# Antibody variants against the glycine cleavage system H protein

The target was a bacterial glycine cleavage system H protein: MAQYEIPQGLYYTRDHAWVKVEGNTIRIGITDFMQKLAGEITFIRIPRVGKTLAAGATLSSIQSGKWAGKIQVPLAGKVLAVNSELPGNPKLLNSDSYGAGWICVMEPDNLAAGLQDLIHGDDADKFFTEEHAKFAKPE

The starting antibody Fv, numbered sequentially along each chain, was: VH: EVQLVQSGAEVKKPGSSVKVSCKASGYTSTTGIIHWVRQAPGQGLEWIGEILIKFGWVKYNQKFKDRATLTVDKSTSTAYMELSSLRSEDTAVYYCARSGFREEERILKVWGQGTLVTVSS VL: DIQMTQSPSSVSASVGDRVTITCKASQSISTNLAWYQQKPGKSPKLLIYKAGTLASGVPSRFSDSGSGTDFTLTISSLQPEDFATYFCQQSYESPWTFGGGTKVEIK

Here is the predicted structure of the unmutated complex.
């Protein structure tokens, strides 16, 4: 019955970025739900280390056989590290979206305030259940 | 019931750009896809591309990739098609149409009324 | 790109006639074919999809057959409201492509 993996202890945006808090920094990737909708990802442009990004700005560009699109920044901040394996192996976004498919680590401008707007805990279970129902049901 | 209402007719000079809007009403879901299709006078239908409303992800007909830009503004339920570097052969009625996301629902059920774009000197 | 060749380009018919329109794909598209009706000055209207499924509200006099490369739309008994142009369309691969159209005219 579980069609989508929902790891414990993560925060999410409504645009299907996940956020893992690691001390004063955040790790960012895309959810299992998003990678399944995208299909096999063949290209990703990762952000540059040191770049300052606003919430809602473009974090990365992606392409699959089906789509071209962008992943949005979940919290404003500075890019501290990037997953340099992704450009050479973008399928990591499909095969291990919550692990090896991580995109970047950021130092947020205001971690506590930024997290207030994100989905977590029991609200995450409700969110994914609703998203699955919307996309799985016939229109 | 979903309806798609497009912006009005436009007359453009060669080399300019046009941006056609397509506003959805009566819609209750962000899971759909907006397609853009054009029809030159007395001719058939030509698919320009599509945009997934939820994420703004796009797929273009390669013929238009360098000149067409599809966007969506979810706050206003409005999709846009911009075509640049216009030529006389771009004169056509431009339609938006909506399909579902699932493969079995990728059919053009709902169409806008069309927007005539005339390109002349 | 998958080419969709539609024939005939036009047909003159009387009310009550059986009308048959063919559509050929340049490669197999399985059942990923749809048919549209378009009246002058109007947008297209979906008739049939997935090579055999009638869209909601479409009369049973419309049917289609085929899979792979050869498809047929049939109007079993033509009515006054059926005089229009008909297009086939494949959704098997991008770019989606349409047939050239068949104009059904009153004799």
């Amino acid at each position: 019955m579980a069609q989508y993996e929902i790891p414990q202890g993560l925060y999410y945006t409504r645009d299907h970025a996940w956020v893992k808090v690691e001390g004063n920094t955040i790790r960012i990737g895309i959810t299992d739900f998003m990678q399944k909708l995208a299909g096999e990802i063949t290209f990703i442009r990762i952000p540059r280390v040191g770049k300052t990004l606003a919430a809602g700005a473009t974090l990365s560009s992606i392409q699959s056989g089906k789509w071209a699109g962008k992943i949005q920044v979940p919290l404003a901040g500075k890019v501290l590290a990037v997953n340099s394996e992704l450009p050479g192996n973008p399928k990591l976004l499909n095969s291990d979206s919550y692990g090896a498919g991580w995109i970047c680590v950021m130092e947020p401008d205001n971690l506590a305030a930024g997290l207030q707007d994100l989905i977590h805990g029991d609200d995450a279970d409700k969110f994914f259940t609703e998203e699955h129902a919307k996309f799985a049901k016939p229109e | 019931e979903v309806q798609l209402v497009q912006s009005g007719a436009e007359v453009k000079k060669p080399g300019s750009s046009v941006k056609v809007s397509c506003k959805a009403s009566g819609y209750t879901s962000t899971t759909g896809i907006i397609h853009w299709v054009r029809q030159a006078p007395g001719q058939g239908l030509e698919w320009i591309g599509e945009i997934l409303i939820k994420f703004g992800w796009v797929k273009y007909n390669q013929k238009f990739k360098d000149r067409a830009t599809l966007t969506v503004d979810k706050s206003t339920s409005t999709a846009y098609m911009e075509l640049s570097s216009l030529r006389s052969e771009d004169t056509a009625v431009y339609y938006c149409a909506r399909s579902g996301f699932r493969e079995e629902e990728r059919i053009l059920k709902v169409w806008g009324q069309g927007t005539l774009v005339t390109v002349s000197s | 790109d998958i080419q969709m060749t539609q024939s005939p380009s036009s047909v003159s018919a009387s009310v009550g006639d059986r009308v048959t329109i063919t559509c050929k794909a340049s490669q197999s598209i399985s059942t990923n074919l749809a048919w549209y009706q378009q009246k002058p000055g109007k947008s297209p209207k979906l008739l049939i999809y997935k090579a055999g499924t009638l869209a909601s509200g479409v009369p049973s006099r419309f049917s289609d057959s085929g899979s792979g490369t050869d498809f047929t739309l049939t109007i079993s008994s033509l009515q006054p409201e059926d005089f229009a142009t008909y297009f086939c369309q494949q959704s098997y691969e991008s770019p989606w492509t349409f047939g050239g159209g068949t104009k059904v005219e009153i004799k």

All structures and effects on binding are a prediction model's presumably reasonable guesses, and none was measured.

## 1. Heavy-chain Val58Tyr

Val58Tyr, in CDR-H2, was predicted to bind better than the starting design and became the running best. Valine and tyrosine each lay against target Ala68 and shared a backbone hydrogen bond with it. The broader ring may have covered this strand more fully, although the contacts at position 58 did not explain the gain.

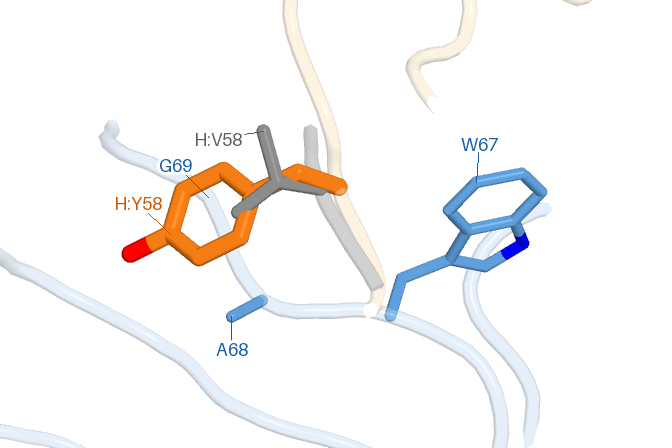
Heavy-chain Val58Tyr, with the old side chain gray, the new one orange, and target Trp67, Ala68 and Gly69 blue. These views use one predicted model apiece and draw its polar contacts as dashes; a bond that most other predictions lack is treated as absent in the text.

## 2. Heavy-chain Ser99Leu and Glu105Lys

Combining Ser99Leu and Glu105Lys in CDR-H3 brought a large predicted loss. Ser99 had only grazed target Glu139, whereas Glu105 had rested on Pro138 and Glu139 and hydrogen-bonded to the latter's backbone. The mutant could not be placed reliably on the target, and added bulk, reversed charge or both may have been responsible.

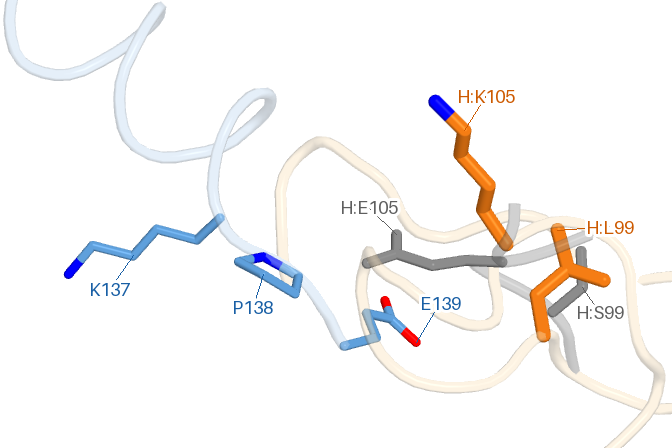
Heavy-chain Ser99Leu and Glu105Lys, laid onto the earlier pose, with target Lys137, Pro138 and Glu139.

## 3. Heavy-chain Ser99Asn

Ser99Asn left predicted binding about the same, so the running best stood. Asparagine made no lasting contact with the target, which suggested that serine's faint touch on target Glu139 had been worth little.

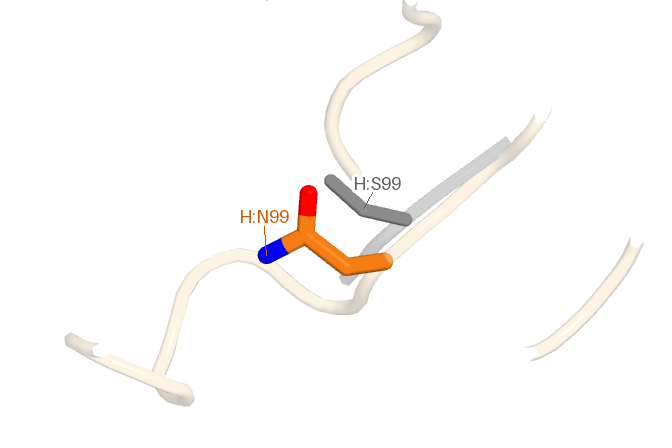
Heavy-chain Ser99Asn, with no target residue near enough to be drawn.

## 4. Heavy-chain Trp57Gln

The CDR-H2 mutation Trp57Gln was computed to be highly unfavorable. Tryptophan had spanned the target's helical Met34, Leu37 and Ala38 as well as Trp67 and Gly69. No dependable binding arrangement emerged with glutamine, which was probably too small and polar for this largely hydrophobic patch.

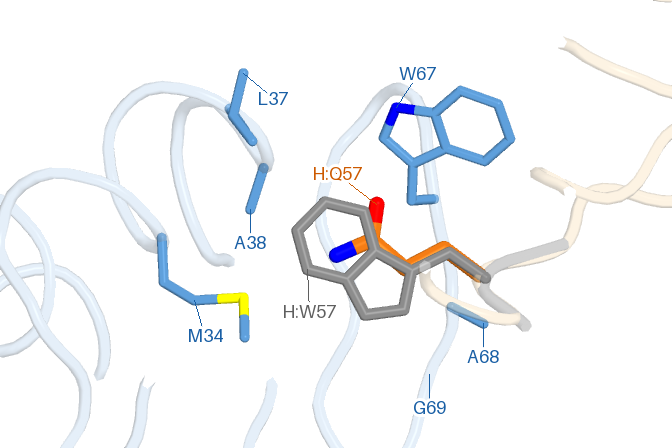
Heavy-chain Trp57Gln, laid onto the earlier pose, with target Met34, Leu37, Ala38 and Trp67 to Gly69.

## 5. Heavy-chain Gly32Ala

The predicted effect of Gly32Ala, in CDR-H1, was neutral, and glycine was retained. It had just brushed target Glu139, while alanine formed no persistent contact, so the extra methyl group apparently added nothing to the interface.

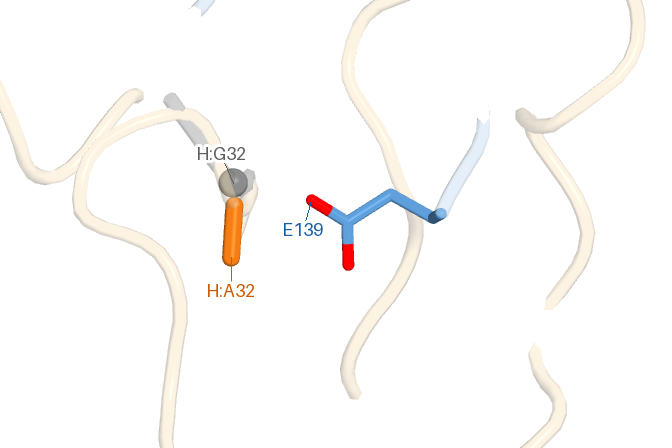
Heavy-chain Gly32Ala with target Glu139.

## 6. Heavy-chain Ser29Asn

The CDR-H1 mutant Ser29Asn was predicted to bind about as well as the running best and was not kept. A marginal contact with target Glu139 gave way to a hydrogen bond with the backbone of target Lys134. Exposed hydrogen bonds often merely replace bonds to water, as may have happened here.

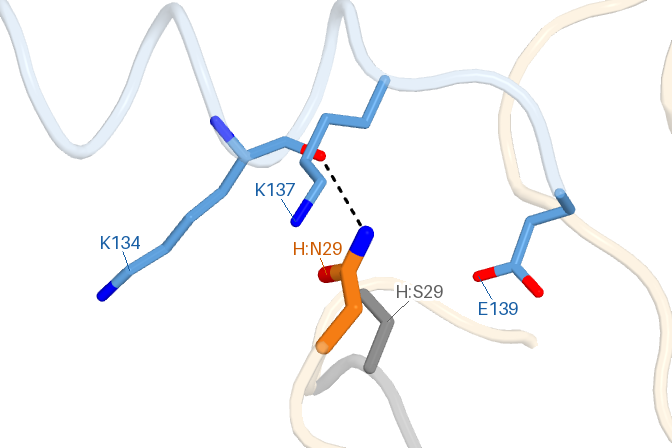
Heavy-chain Ser29Asn with target Lys134, Lys137 and Glu139.

## 7. Heavy-chain Thr31Val

Thr31Val, also in CDR-H1, made no appreciable predicted difference, and threonine stayed. These similarly shaped side chains both sat against Lys134 and Phe135 in a target helix, suggesting that threonine's hydroxyl mattered little.

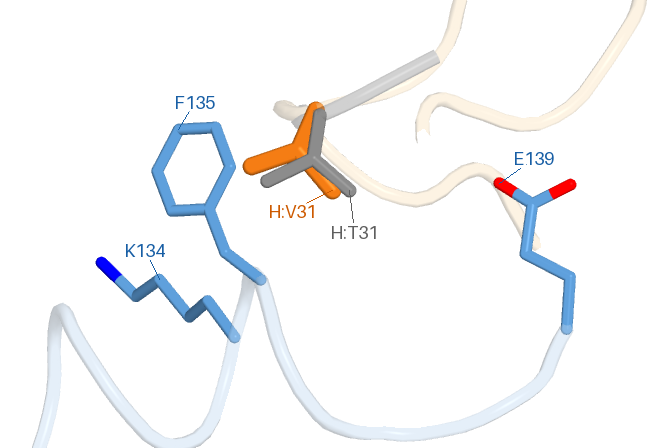
Heavy-chain Thr31Val with target Lys134, Phe135 and Glu139.

## 8. Heavy-chain Ser29Tyr

Ser29Tyr was computed to be neutral and was set aside. Serine had scarcely reached target Glu139, and tyrosine found no stable partner. Together with the asparagine mutant, this pointed to a tolerant position at the rim of the interface.

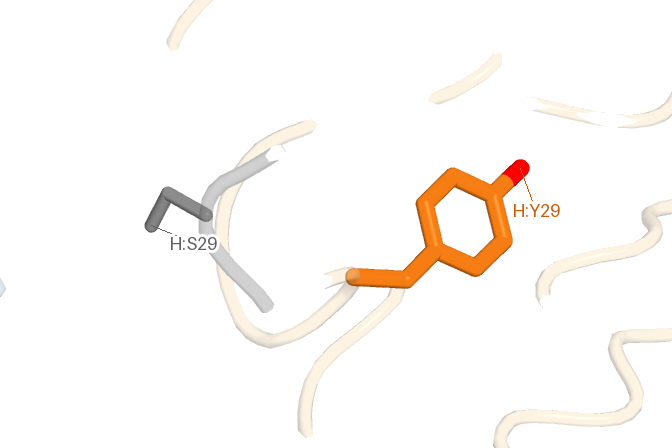
Heavy-chain Ser29Tyr, with the old binder laid onto the new pose and no target residue near enough to be drawn.

## 9. Heavy-chain Thr30Asp and Thr31Ala

Thr30Asp with Thr31Ala gave a predicted gain, and both joined Tyr58 in the running best. Thr30 had made no consistent contact, but aspartate formed a salt bridge with target Lys134, which plausibly outweighed its nearness to the like-charged target Glu131. Ala31 preserved the packing against target Lys134 and Phe135. Because the mutations came together, neither could be given sole credit.

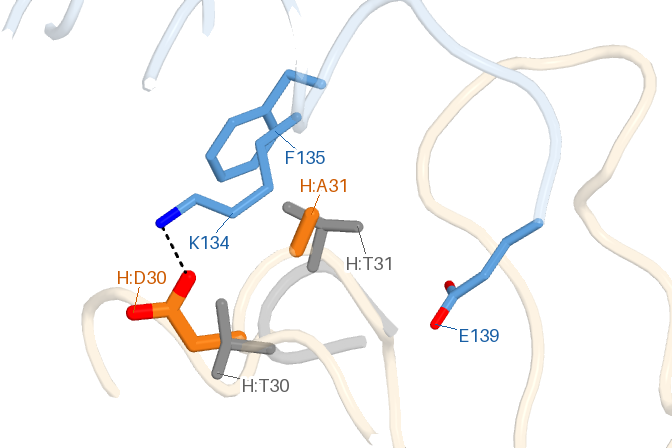
Heavy-chain Thr30Asp and Thr31Ala with target Lys134, Phe135 and Glu139.

## 10. Heavy-chain Ala31Thr and Arg98Asn

The mutant carrying Ala31Thr and Arg98Asn was predicted to bind worse. Threonine touched target Lys134 and Phe135 as alanine had, while in CDR-H3 the short, neutral asparagine gave up arginine's salt bridge to target Glu139. The missing ion pair was a likely cause, though extra bulk at position 31 could have contributed.

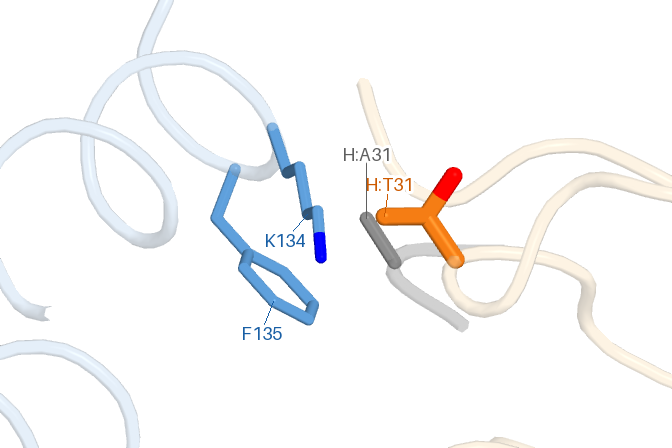
Heavy-chain Ala31Thr with target Lys134 and Phe135.

## 11. Heavy-chain Asp30Glu and Arg98His

For Asp30Glu with Arg98His, the predicted effect was negative. Glutamate, like aspartate, paired with target Lys134 and lay near Glu131. Histidine, shorter than arginine and mostly uncharged, lost the bridge to target Glu139, and heavy-chain Glu105 also let go of Pro138 and Glu139. This again suggested a role for Arg98, although no mutant isolated it.

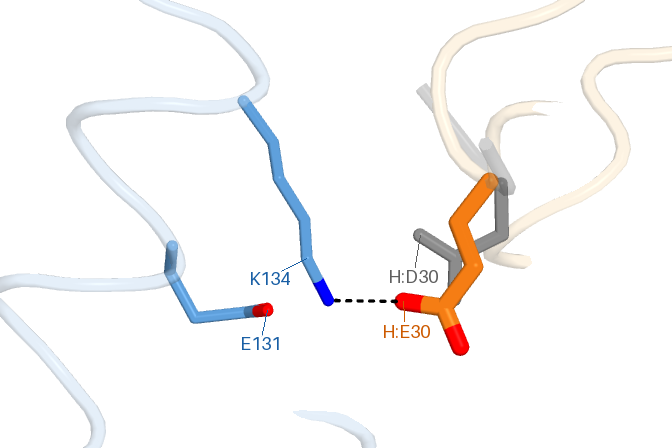
Heavy-chain Asp30Glu with target Glu131 and Lys134.

## 12. Heavy-chain Tyr58Arg

Tyr58Arg led to a predicted loss. The backbone hydrogen bond with target Ala68 survived, but the packing against that residue disappeared, and arginine brought a positive charge close to target Lys70. Poorer coverage and repulsion probably both played a part.

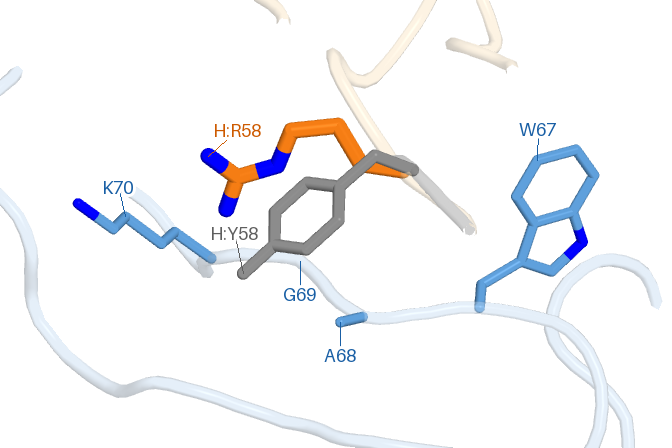
Heavy-chain Tyr58Arg with target Trp67, Ala68, Gly69 and Lys70.

## 13. Heavy-chain Phe101Val

Phe101Val, in CDR-H3, was computed to be favorable and was added to the running best. Phenylalanine had touched target Leu37 and Phe135, whereas valine reached only Phe135. Meanwhile heavy-chain Leu52 took over from Trp57 against Leu37, heavy-chain Glu50 hydrogen-bonded to target Trp67, and heavy-chain Trp57 to the backbone of target Lys70. The smaller side chain may have let CDR-H2 settle into a better fit.

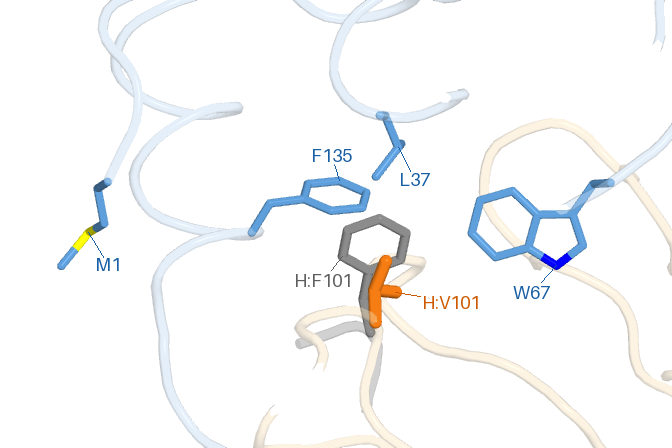
Heavy-chain Phe101Val with target Met1, Leu37, Trp67 and Phe135.

## 14. Heavy-chain Phe55Gln and Tyr58Leu

With Phe55Gln and Tyr58Leu in CDR-H2, the antibody was predicted to bind far worse. Phe55 had nestled against target Asp15, His16, Met34 and Leu37, a patch that glutamine only skimmed. Leu58 kept the backbone hydrogen bond to target Ala68 but not the packing. Heavy-chain Ile33 and Lys59 also lost hold of target Trp67 and Gly65, respectively. Removing either ring, or both, could have loosened the interface.

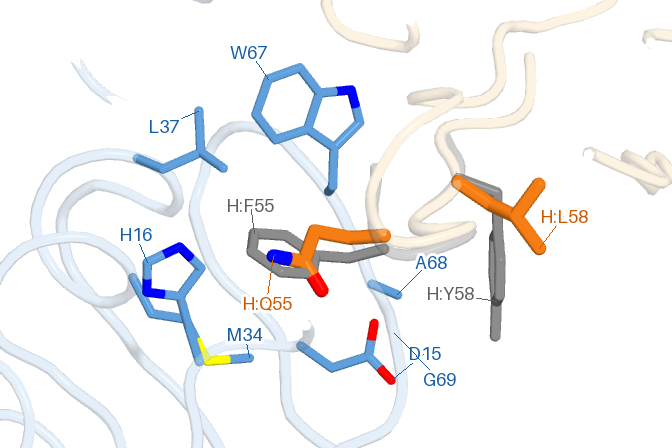
Heavy-chain Phe55Gln and Tyr58Leu with target Asp15, His16, Met34, Leu37 and Trp67 to Gly69.

## 15. Heavy-chain Lys54Phe

The CDR-H2 mutation Lys54Phe had a negative predicted effect. Lysine had lain along target Phe135 and formed a salt bridge with Glu131, despite the nearby positive charge of target Lys134. Phenylalanine packed against target His16, Glu131 and Phe135, which apparently did not make up for the ion pair.

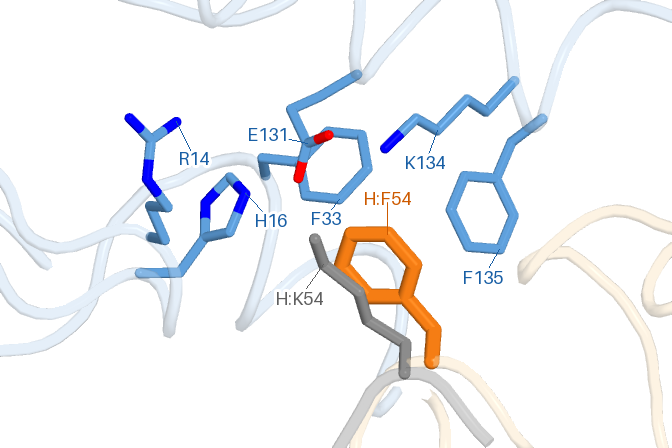
Heavy-chain Lys54Phe with target Arg14, His16, Phe33, Glu131, Lys134 and Phe135.

## 16. Heavy-chain Trp57Met

Trp57Met was computed to be unfavorable. Methionine retained the contacts with target Ala38, Ile62 and Trp67 to Gly69, but lost Met34 and the hydrogen bond to the Lys70 backbone. The predicted loss was milder than with glutamine in an earlier background, suggesting that a flexible nonpolar side chain could do part of the indole's job.

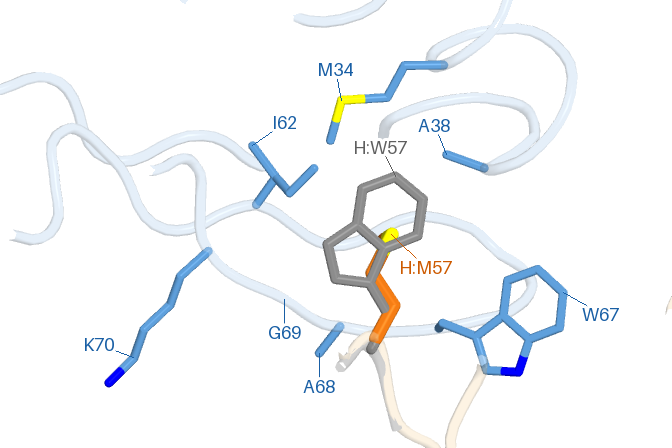
Heavy-chain Trp57Met with target Met34, Ala38, Ile62 and Trp67 to Lys70.

## 17. Heavy-chain Ala31Val

Ala31Val was predicted to bind worse than the running best. Valine still met target Lys134 and Phe135, but heavy-chain Trp57 lost its hydrogen bond to target Lys70, and heavy-chain Arg102 its packing against target Ala136. Since valine and threonine had earlier been equivalent, either branched side chain may have been too bulky for the best fit here.

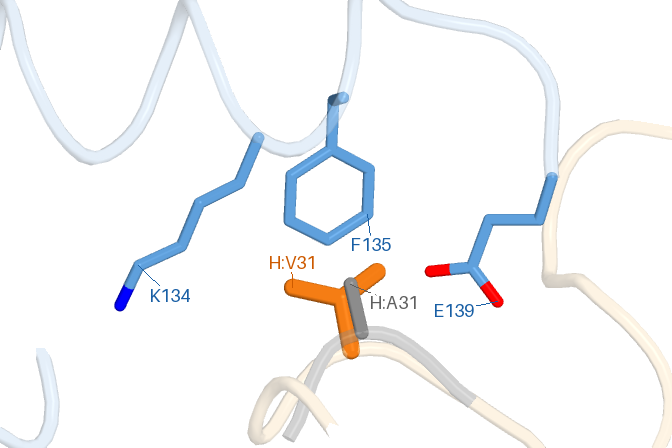
Heavy-chain Ala31Val with target Lys134, Phe135 and Glu139.

## The overall best design

Mutant 13 finished as the best, carrying heavy-chain Thr30Asp, Thr31Ala, Val58Tyr and Phe101Val with no light-chain mutation. It was predicted to bind far better than the starting design, through a confidently modelled interface.

Its sequence was: VH: EVQLVQSGAEVKKPGSSVKVSCKASGYTSDAGIIHWVRQAPGQGLEWIGEILIKFGWYKYNQKFKDRATLTVDKSTSTAYMELSSLRSEDTAVYYCARSGVREEERILKVWGQGTLVTVSS VL: DIQMTQSPSSVSASVGDRVTITCKASQSISTNLAWYQQKPGKSPKLLIYKAGTLASGVPSRFSDSGSGTDFTLTISSLQPEDFATYFCQQSYESPWTFGGGTKVEIK

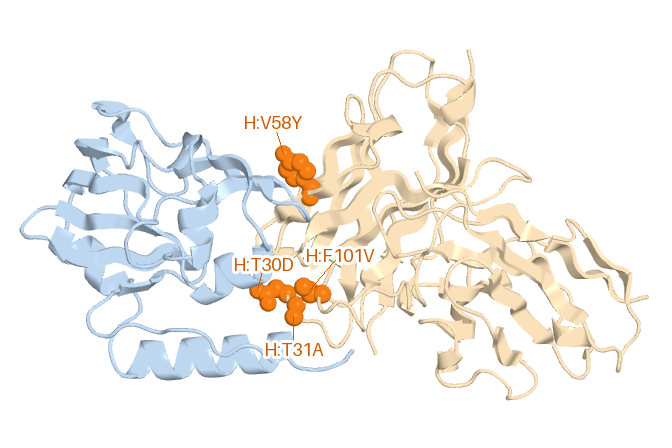
The final complex, with the target pale blue, the binder pale orange and the side chains that differ from the start as orange spheres.

## What this target wants from a binder

The predictions favored an aromatic core in heavy-chain CDR-H2: Trp57 spanning the target's Met34 helix and Ala68 strand, Tyr58 over Ala68, and probably Phe55 by His16 and Leu37, though it was never mutated alone.

Around this core they favored complementary charges, with heavy-chain Lys54, Asp30 and Arg98 facing target Glu131, Lys134 and Glu139, respectively. Only Lys54 was tested in isolation. Beside target Phe135, the compact nonpolar side chains of heavy-chain Ala31 and Val101 were preferred, while single mutations at heavy-chain positions 29, 32 and 99 changed little.

The predictions argued against replacing the CDR-H2 rings, especially with polar side chains, and against breaking the salt bridges, placing positive charge near target Lys70, enlarging heavy-chain Ala31, or combining heavy-chain Ser99Leu with Glu105Lys.